Nanobody variants against a Haemonchus galectin

Target, a galectin from Haemonchus: MFGGATSSSVEAFNVTTPNEVIVPDFNNGRRLRVVVVPLTTGDRFEINLRTHSETAMHFNPRFDEDTVVFNSTSGGDWQNEERVQMPFHRERVYTIEFVGQYGKIQTLINGVIFHDFNERLPSHEIRAIAMDGAVHIHSVIYV

Starting nanobody binder, numbered sequentially along the chain: QVQLVESGGGLVQPGRSLRLSCAASGYKISNSFNAWYRQAPGKQRELVASIGFFGTTKYADSVKGRFTISRDNGKNTVYLQMNSLKPEDTAVYYCNVNFKEYWGQGTQVTVSS

Here is the predicted structure of the unmutated complex.
């Protein structure tokens, strides 16, 4: 276990949904690592990288559409969707990582680049990772 | 300045219904996690119902099948429809926006004969 007085590190285990985990800073080169198991039932789950008032990046696997939807909000309104082929099977363990990189947020699944999402809101304003839906969240770690 | 105003509470007989409203200003609820919590005297505040960013709803086991959370994005308002009320539902009900960040002042619900 990583001990320290700094607010810049985060470890959370067995996170119930819906929930959020506070991220004290979201900087280039650091990553949010979420270990998940999609449930046997339910249509969708979501992981949202949140500022105080907006969703900087919405990550939304939809089993009912066989698609992962990425999006953001502006003024509280959803913007253009970016759609990518579903990589997840139910009841399998996946490590999902979100990494800020030079004007984009990169998503990796099990260490392999899945999607690059061009920033629409400044990534350094991300303050939380919110999680909900048909998913078990084994862990959230900010490394 | 975010403000959340709860209304619709009151004294009601067991088996009856109430609808709570939470009107938000200074914050657009469609872009957030919204929830109703309740707190009975001497108890910790507990989650009753939640509605996620895309409208996914979840409920405490004690209220499933009786309570329904919803929202009207056009009115920037979250609702809790409470049917088949029991004395055990007596509590102050709090509206919550954005994962425990913003709270209303609460509305009392009392279920008794």
């Amino acid at each position: 276990m990583f001990g320290g007085a700094t607010s810049s590190s985060v470890e959370a285990f067995n996170v119930t949904t819906p929930n959020e985990v506070i991220v004290p800073d979201f900087n280039n080169g650091r990553r949010l690592r979420v270990v998940v198991v999609p449930l046997t039932t339910g249509d969708r789950f979501e992981i949202n990288l949140r500022t105080h008032s907006e969703t900087a990046m919405h990550f939304n696997p939809r089993f009912d559409e066989d698609t992962v939807v990425f999006n953001s909000t502006s003024g509280g309104d959803w913007q253009n969707e970016e759609r990518v082929q579903m990589p997840f099977h139910r009841e399998r363990v996946y490590t999902i990582e979100f990494v800020g990189q030079y004007g984009k947020i990169q998503t990796l699944i099990n260490g392999v680049i899945f999607h690059d999402f061009n920033e629409r809101l400044p990534s350094h304003e991300i303050r939380a990772i919110a999680m909900d839906g048909a998913v078990h969240i084994h862990s959230v770690i900010y490394v | 300045q975010v403000q959340l105003v709860e209304s619709g509470g009151g004294l009601v007989q067991p088996g009856r219904s109430l609808r709570l409203s939470c009107a938000a200003s200074g914050y657009k609820i469609s872009n957030s996690f919204n929830a109703w919590y309740r707190q009975a005297p001497g108890k910790q505040r507990e989650l009753v119902a939640s509605i996620g960013f895309f409208g996914t709803t979840k409920y405490a086991d004690s209220v499933k099948g009786r309570f329904t959370i919803s929202r009207d994005n056009g009115k920037n308002t979250v609702y809790l429809q409470m049917n088949s009320l029991k004395p055990e539902d007596t509590a102050v009900y709090y509206c919550n926006v954005n994962f425990k960040e913003y709270w209303g002042q609460g509305t009392q619900v009392t279920v008794s004969s």

All structures and binding effects here are computed, not measured, and may be mistaken.

1. Does F33Y/F53S/F54L enhance the starting binder's binding? Result: Yes, predicted binding improves greatly. Binder Tyr33 extends its contact from target Pro18 to Asn19 and Glu20. Ser53 trades aromatic packing for hydrogen bonds to target Glu46 and Asp132, while position 54 moves from target His58 and Trp78 to Arg44, Phe45, Glu46 and Asp132. Smaller side chains may let this loop, CDR2, settle against Asp132. This variant becomes the baseline.

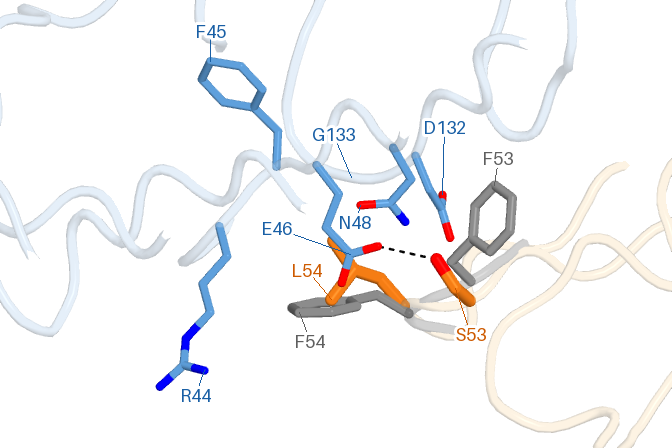
F54L and F53S near target Arg44, Glu46 and Asp132, with the old binder laid onto the new pose; old side chains are gray, new ones orange and target residues blue. These views use one predicted model apiece and draw its polar contacts as dashes; the discussion ignores those that don't recur across predictions.

2. Does binding get worse or better with S50L/G52K/L54N? Result: Much worse, by prediction. No reliable binding arrangement emerges. Binder Ser50 and Gly52 only graze target Pro18 in the baseline, but bulkier replacements may not fit, and polar Asn54 may lose leucine's packing.

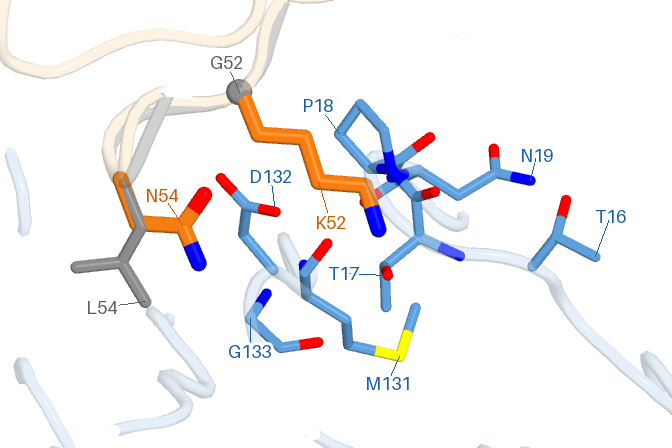
L54N and G52K laid onto the baseline pose, near target Pro18 and Asp132.

3. Is binding tighter, looser or the same with N31G/N98F/F99S? Result: Looser, as modelled. Binder Phe98 gains packing but gives up asparagine's hydrogen bonds to target Arg50, Thr51 and His52. Gly31 loses the bond to target Gly76, and binder Lys28 its salt bridge to target Asp77. The new contacts apparently cannot compensate.

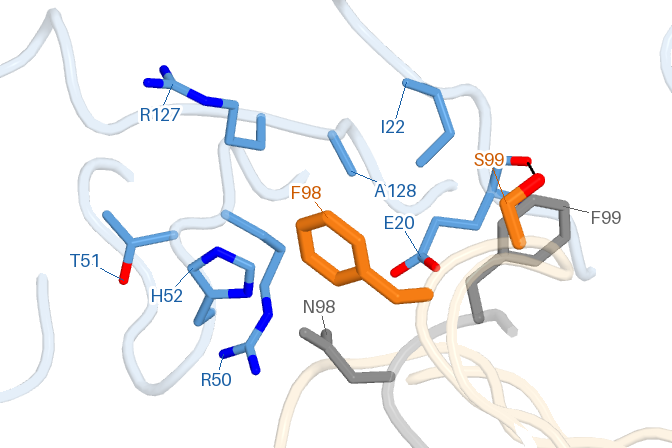
N98F and F99S with target Glu20, Ile22 and His52.

4. Does L54K/E101L/Y102S enhance binding? Result: No, predicted binding falls sharply. The binder cannot be placed with confidence. Its Lys54 would bring positive charge near target Arg44, and Leu101 cannot keep glutamate's side-chain hydrogen bond to target His52; either may contribute.

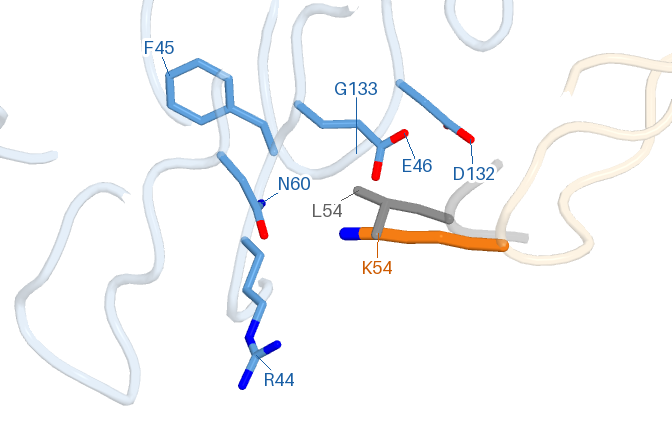
L54K with target Arg44, Glu46 and Asp132.

5. Is binding worse or better with I29L/T56S/F99L? Result: Most likely neither; the prediction is about the same. Binder position 29 still makes no lasting contact. Ser56 and Leu99 add backbone hydrogen bonds to target Asp132 and Glu20, respectively, perhaps offset by bonds lost to target Arg50. The baseline stays.

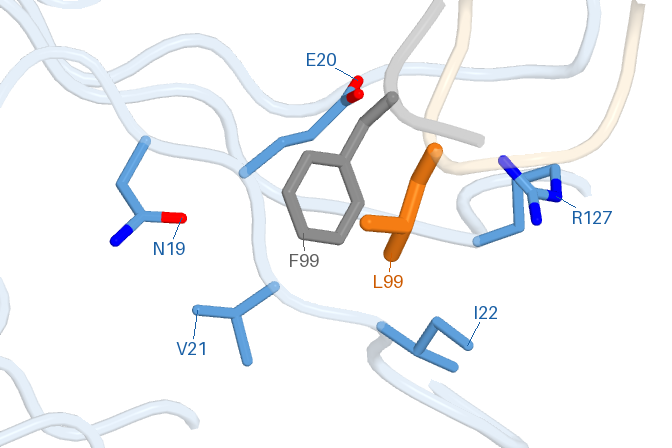
F99L with target Glu20, Val21 and Ile22.

6. What is the verdict on Y27W/Y33R/Y102W: tighter, looser or the same? Result: Predicted to be looser. Binder Trp27 and Trp102 lose the tyrosines' hydrogen bonds to target Arg50 and His52, respectively. Arg33 touches target Pro18 but no longer Asn19 or Glu20. Any of these losses could matter.

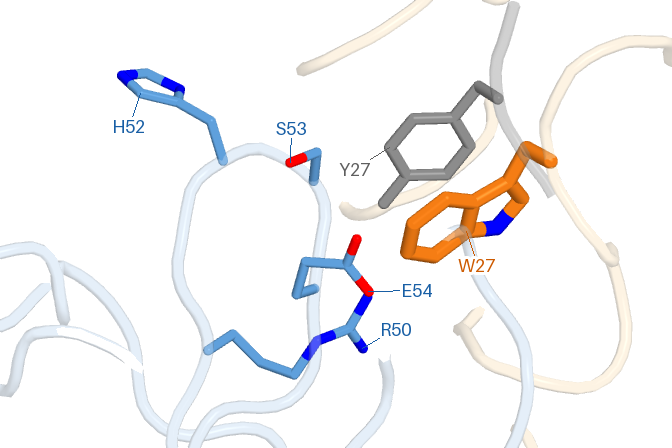
Y27W with target Arg50, Ser53 and Glu54.

7. Does G52Y/F99Q/E101L enhance binding? Result: No, modelled binding is far weaker. With no dependable complex, the causes are uncertain. Binder Tyr52 may crowd target Pro18 and Asp132, Gln99 is a more polar partner for target Ile22, and Leu101 lacks the group that bonds to target His52.

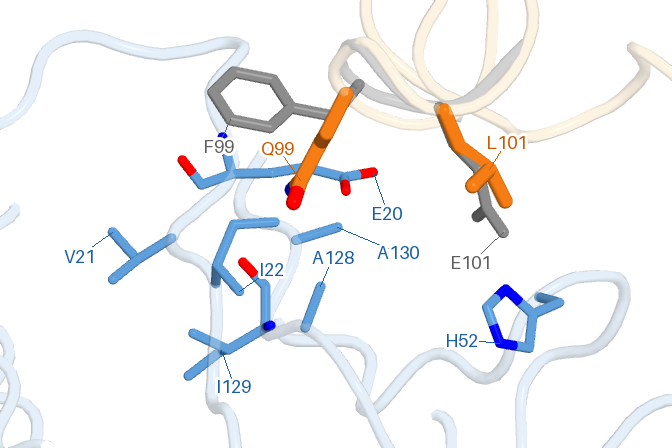
F99Q and E101L laid onto the baseline pose, near target Ile22 and His52.

8. Does binding get worse or better with L54F/G55L/Y102Q? Result: Much worse, in the prediction. No convincing placement is found. The starting binder accommodates Phe54, though with different neighbours. Leu55 may distort the backbone through which glycine bonds to target Asp132, and Gln102 may not reach target His52.

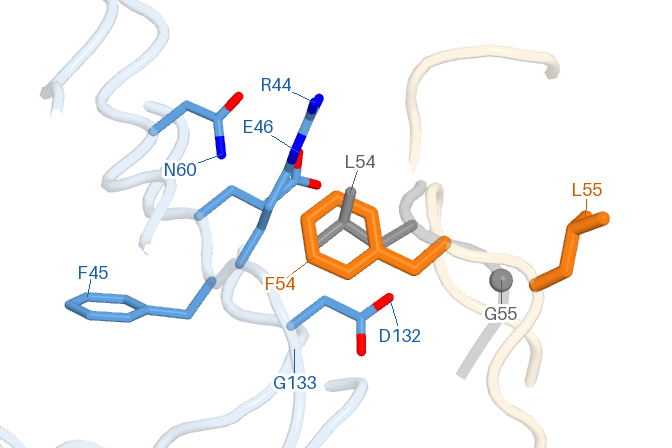
L54F and G55L with target Arg44, Phe45 and Asp132.

9. Is binding tighter, looser or the same with N34V/T56S/F99I? Result: Tighter, as computed. Binder Ile99 still rests against target Glu20 and Ile22 and adds backbone hydrogen bonds to Glu20 and Arg127. Ser56 adds one to target Asp132, while Val34 makes no lasting contact. Since T56S also appears in the neutral variant 5, the gain may come from branched Ile99 or an indirect effect of Val34. All three replacements enter the baseline.

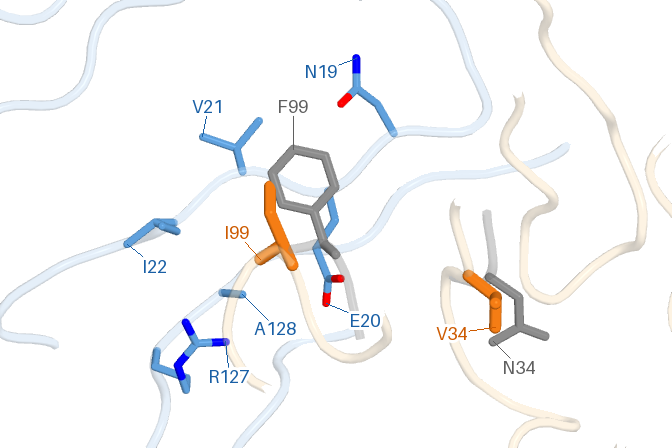
F99I and N34V with target Glu20, Ile22 and Arg127.

10. Does K28Q/K58T/E101Y enhance binding? Result: No, predicted binding drops greatly. Binder Gln28 and Tyr101 lose the salt bridges to target Asp77 and Arg127, and the shorter Thr58 loses hydrogen bonds to target Thr16 and Pro18. All three keep their packing, which suggests that the polar contacts matter.

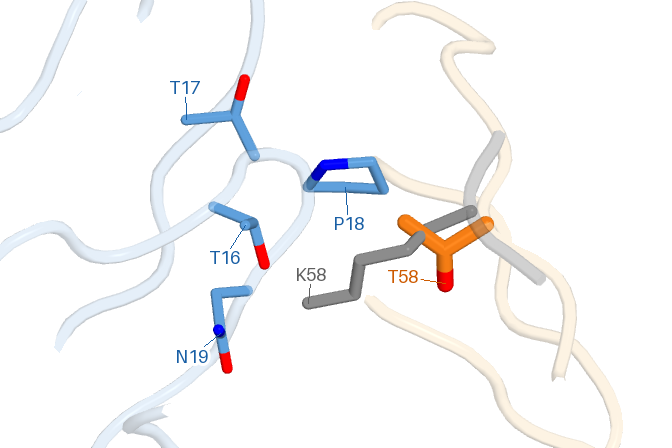
K58T with target Thr16, Thr17 and Pro18.

11. Is binding worse or better with S53T/G55N/E101D? Result: It is expected to be worse. Binder Thr53 and Asp101 preserve their predecessors' contacts, but Asn55 loses glycine's backbone bond to target Asp132, and binder Ile99 slips off target Ile22. G55N is a plausible cause, though it is not tested alone.

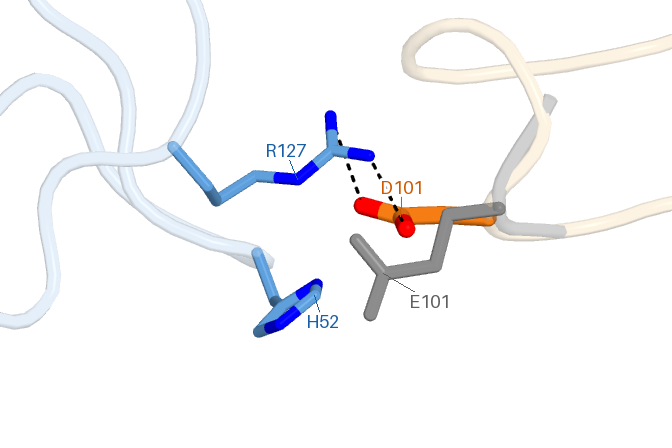
E101D with target His52 and Arg127.

12. What is the verdict on Y33F/N98F/E101Q: tighter, looser or the same? Result: Looser, by prediction. Binder Phe33 packs as tyrosine does, so the cost probably lies elsewhere. Phe98 loses hydrogen bonds to target Thr51, His52 and Arg127, and neutral Gln101 loses both the bond to His52 and the salt bridge to Arg127.

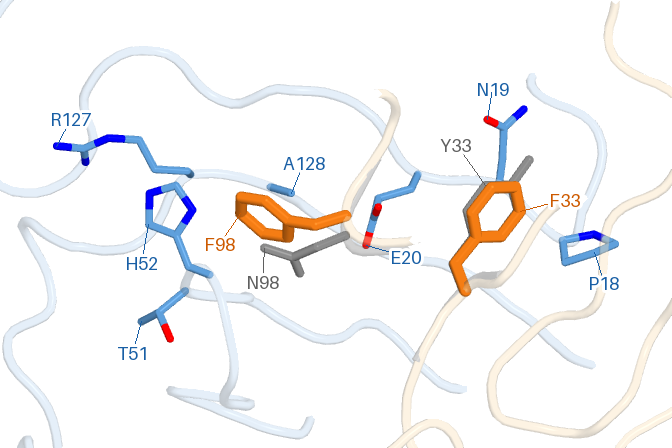
N98F and Y33F with target Pro18, His52 and Arg127.

13. Does S32Q/L54D/T57N enhance binding? Result: No, computed binding is much weaker. The binder finds no well-defined position. Its Ser32 and Thr57 only brush the target in the baseline, so suspicion falls on Asp54, which would put negative charge beside target Glu46 and Asp132.

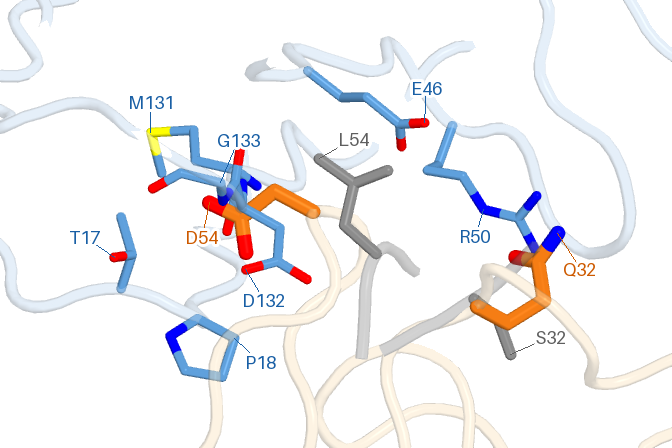
L54D and S32Q laid onto the baseline pose, near target Glu46, Arg50 and Asp132.

14. Does binding get worse or better with Y33K/G52K/S53K? Result: Far worse, as modelled. No trustworthy complex results. Although target Glu20, Glu46 and Asp132 are acidic, lysines may crowd the site while sacrificing binder Tyr33's ring packing and Ser53's hydrogen bond to Glu46.

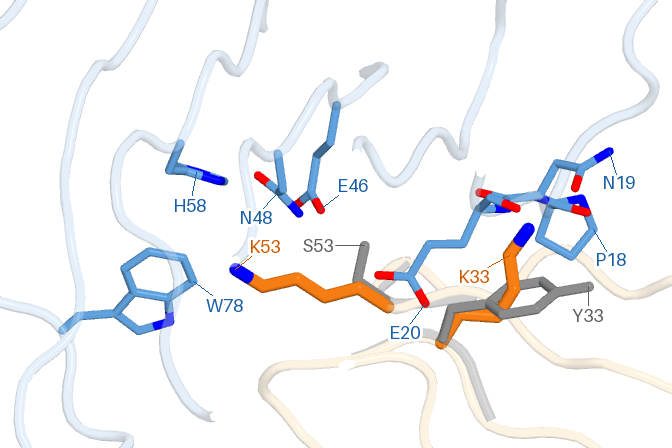
Y33K and S53K laid onto the baseline pose, near target Pro18, Glu20 and Glu46.

15. Is binding tighter, looser or the same with N31I/Y33G/I99L? Result: Predicted to be much looser. Binder Gly33 has no ring to cover target Pro18, Asn19 and Glu20. Ile31 loses hydrogen bonds to target Gly76 and Trp78, and Leu99 the backbone bond to target Arg127. Leucine appears tolerated in variant 5, which points toward the other two replacements.

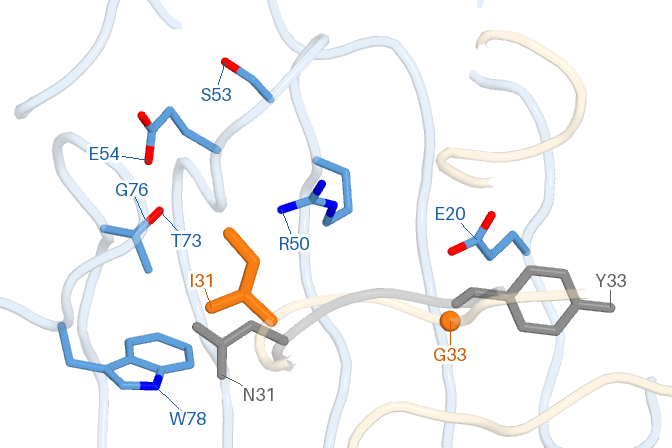
N31I and Y33G with target Glu20, Gly76 and Trp78.

16. Does K28Y/L54F/N98R enhance binding? Result: No, predicted binding weakens greatly. The binder's placement is uncertain, so contacts cannot settle why. Its Tyr28 cannot form a salt bridge with target Asp77, Phe54 may be too large for leucine's site, and Arg98 may repel target Arg127.

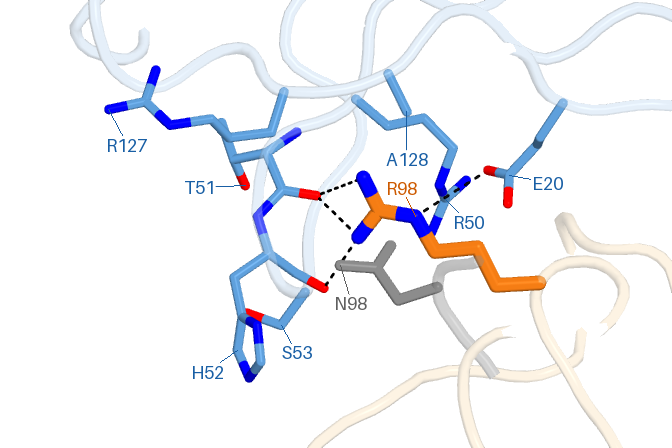
N98R with target Arg50, His52 and Arg127.

17. Is binding worse or better with N31G/I99G/K100E? Result: Much worse, as computed. Binder Gly31 loses hold of target Gly76 and Trp78, and Gly99 no longer packs against target Glu20 and Ile22. Binder position 100 makes no lasting contact either way. The glycines may also make their loops too flexible.

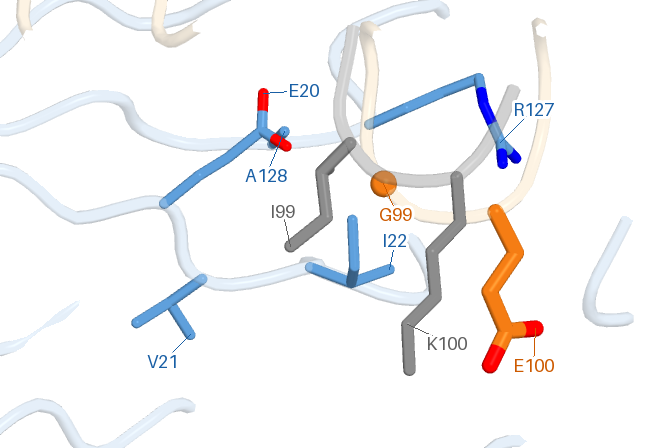
I99G and K100E with target Glu20, Ile22 and Arg127.

The best design overall is variant 9, which carries F33Y/N34V/F53S/F54L/T56S/F99I and is predicted to bind far better than the start.

Its sequence: QVQLVESGGGLVQPGRSLRLSCAASGYKISNSYVAWYRQAPGKQRELVASIGSLGSTKYADSVKGRFTISRDNGKNTVYLQMNSLKPEDTAVYYCNVNIKEYWGQGTQVTVSS

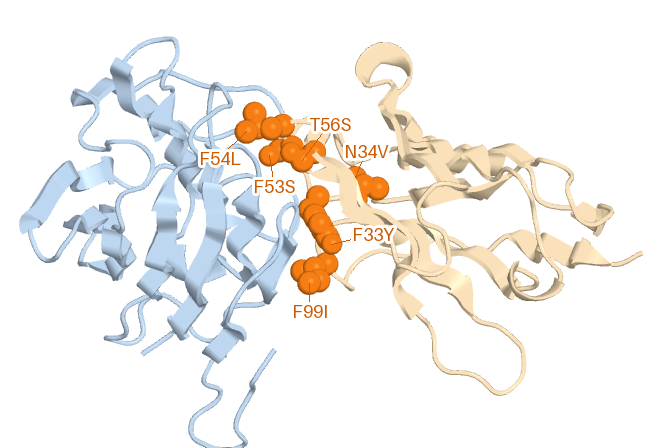
The whole final complex, with the target pale blue, the binder pale orange and side chains that differ from the start as orange spheres.

Because the replacements come in groups, preferences at single positions are inferences. In CDR2, the predictions favor a compact loop against target Glu46 and Asp132: glycine at binder positions 52 and 55, small hydroxyl side chains at 53 and 56, and leucine at 54. For target Pro18 through Ile22, they favor an aromatic ring at binder position 33 and a hydrophobic side chain at 99, isoleucine in the best design.

Around this packing, they favor matched polar partners. Binder Lys28 and Glu101 form salt bridges with target Asp77 and Arg127. Hydrogen bonds link binder Tyr27 to target Arg50, Asn31 to target Gly76 and Trp78, Lys58 to target Thr16 and Pro18, and Asn98 and Tyr102 to target His52. The predictions disfavor bulk at binder positions 52 and 55, polar or charged side chains at 54, glycine at 31, 33 or 99, and trading salt bridges or hydrogen bonds for packing alone.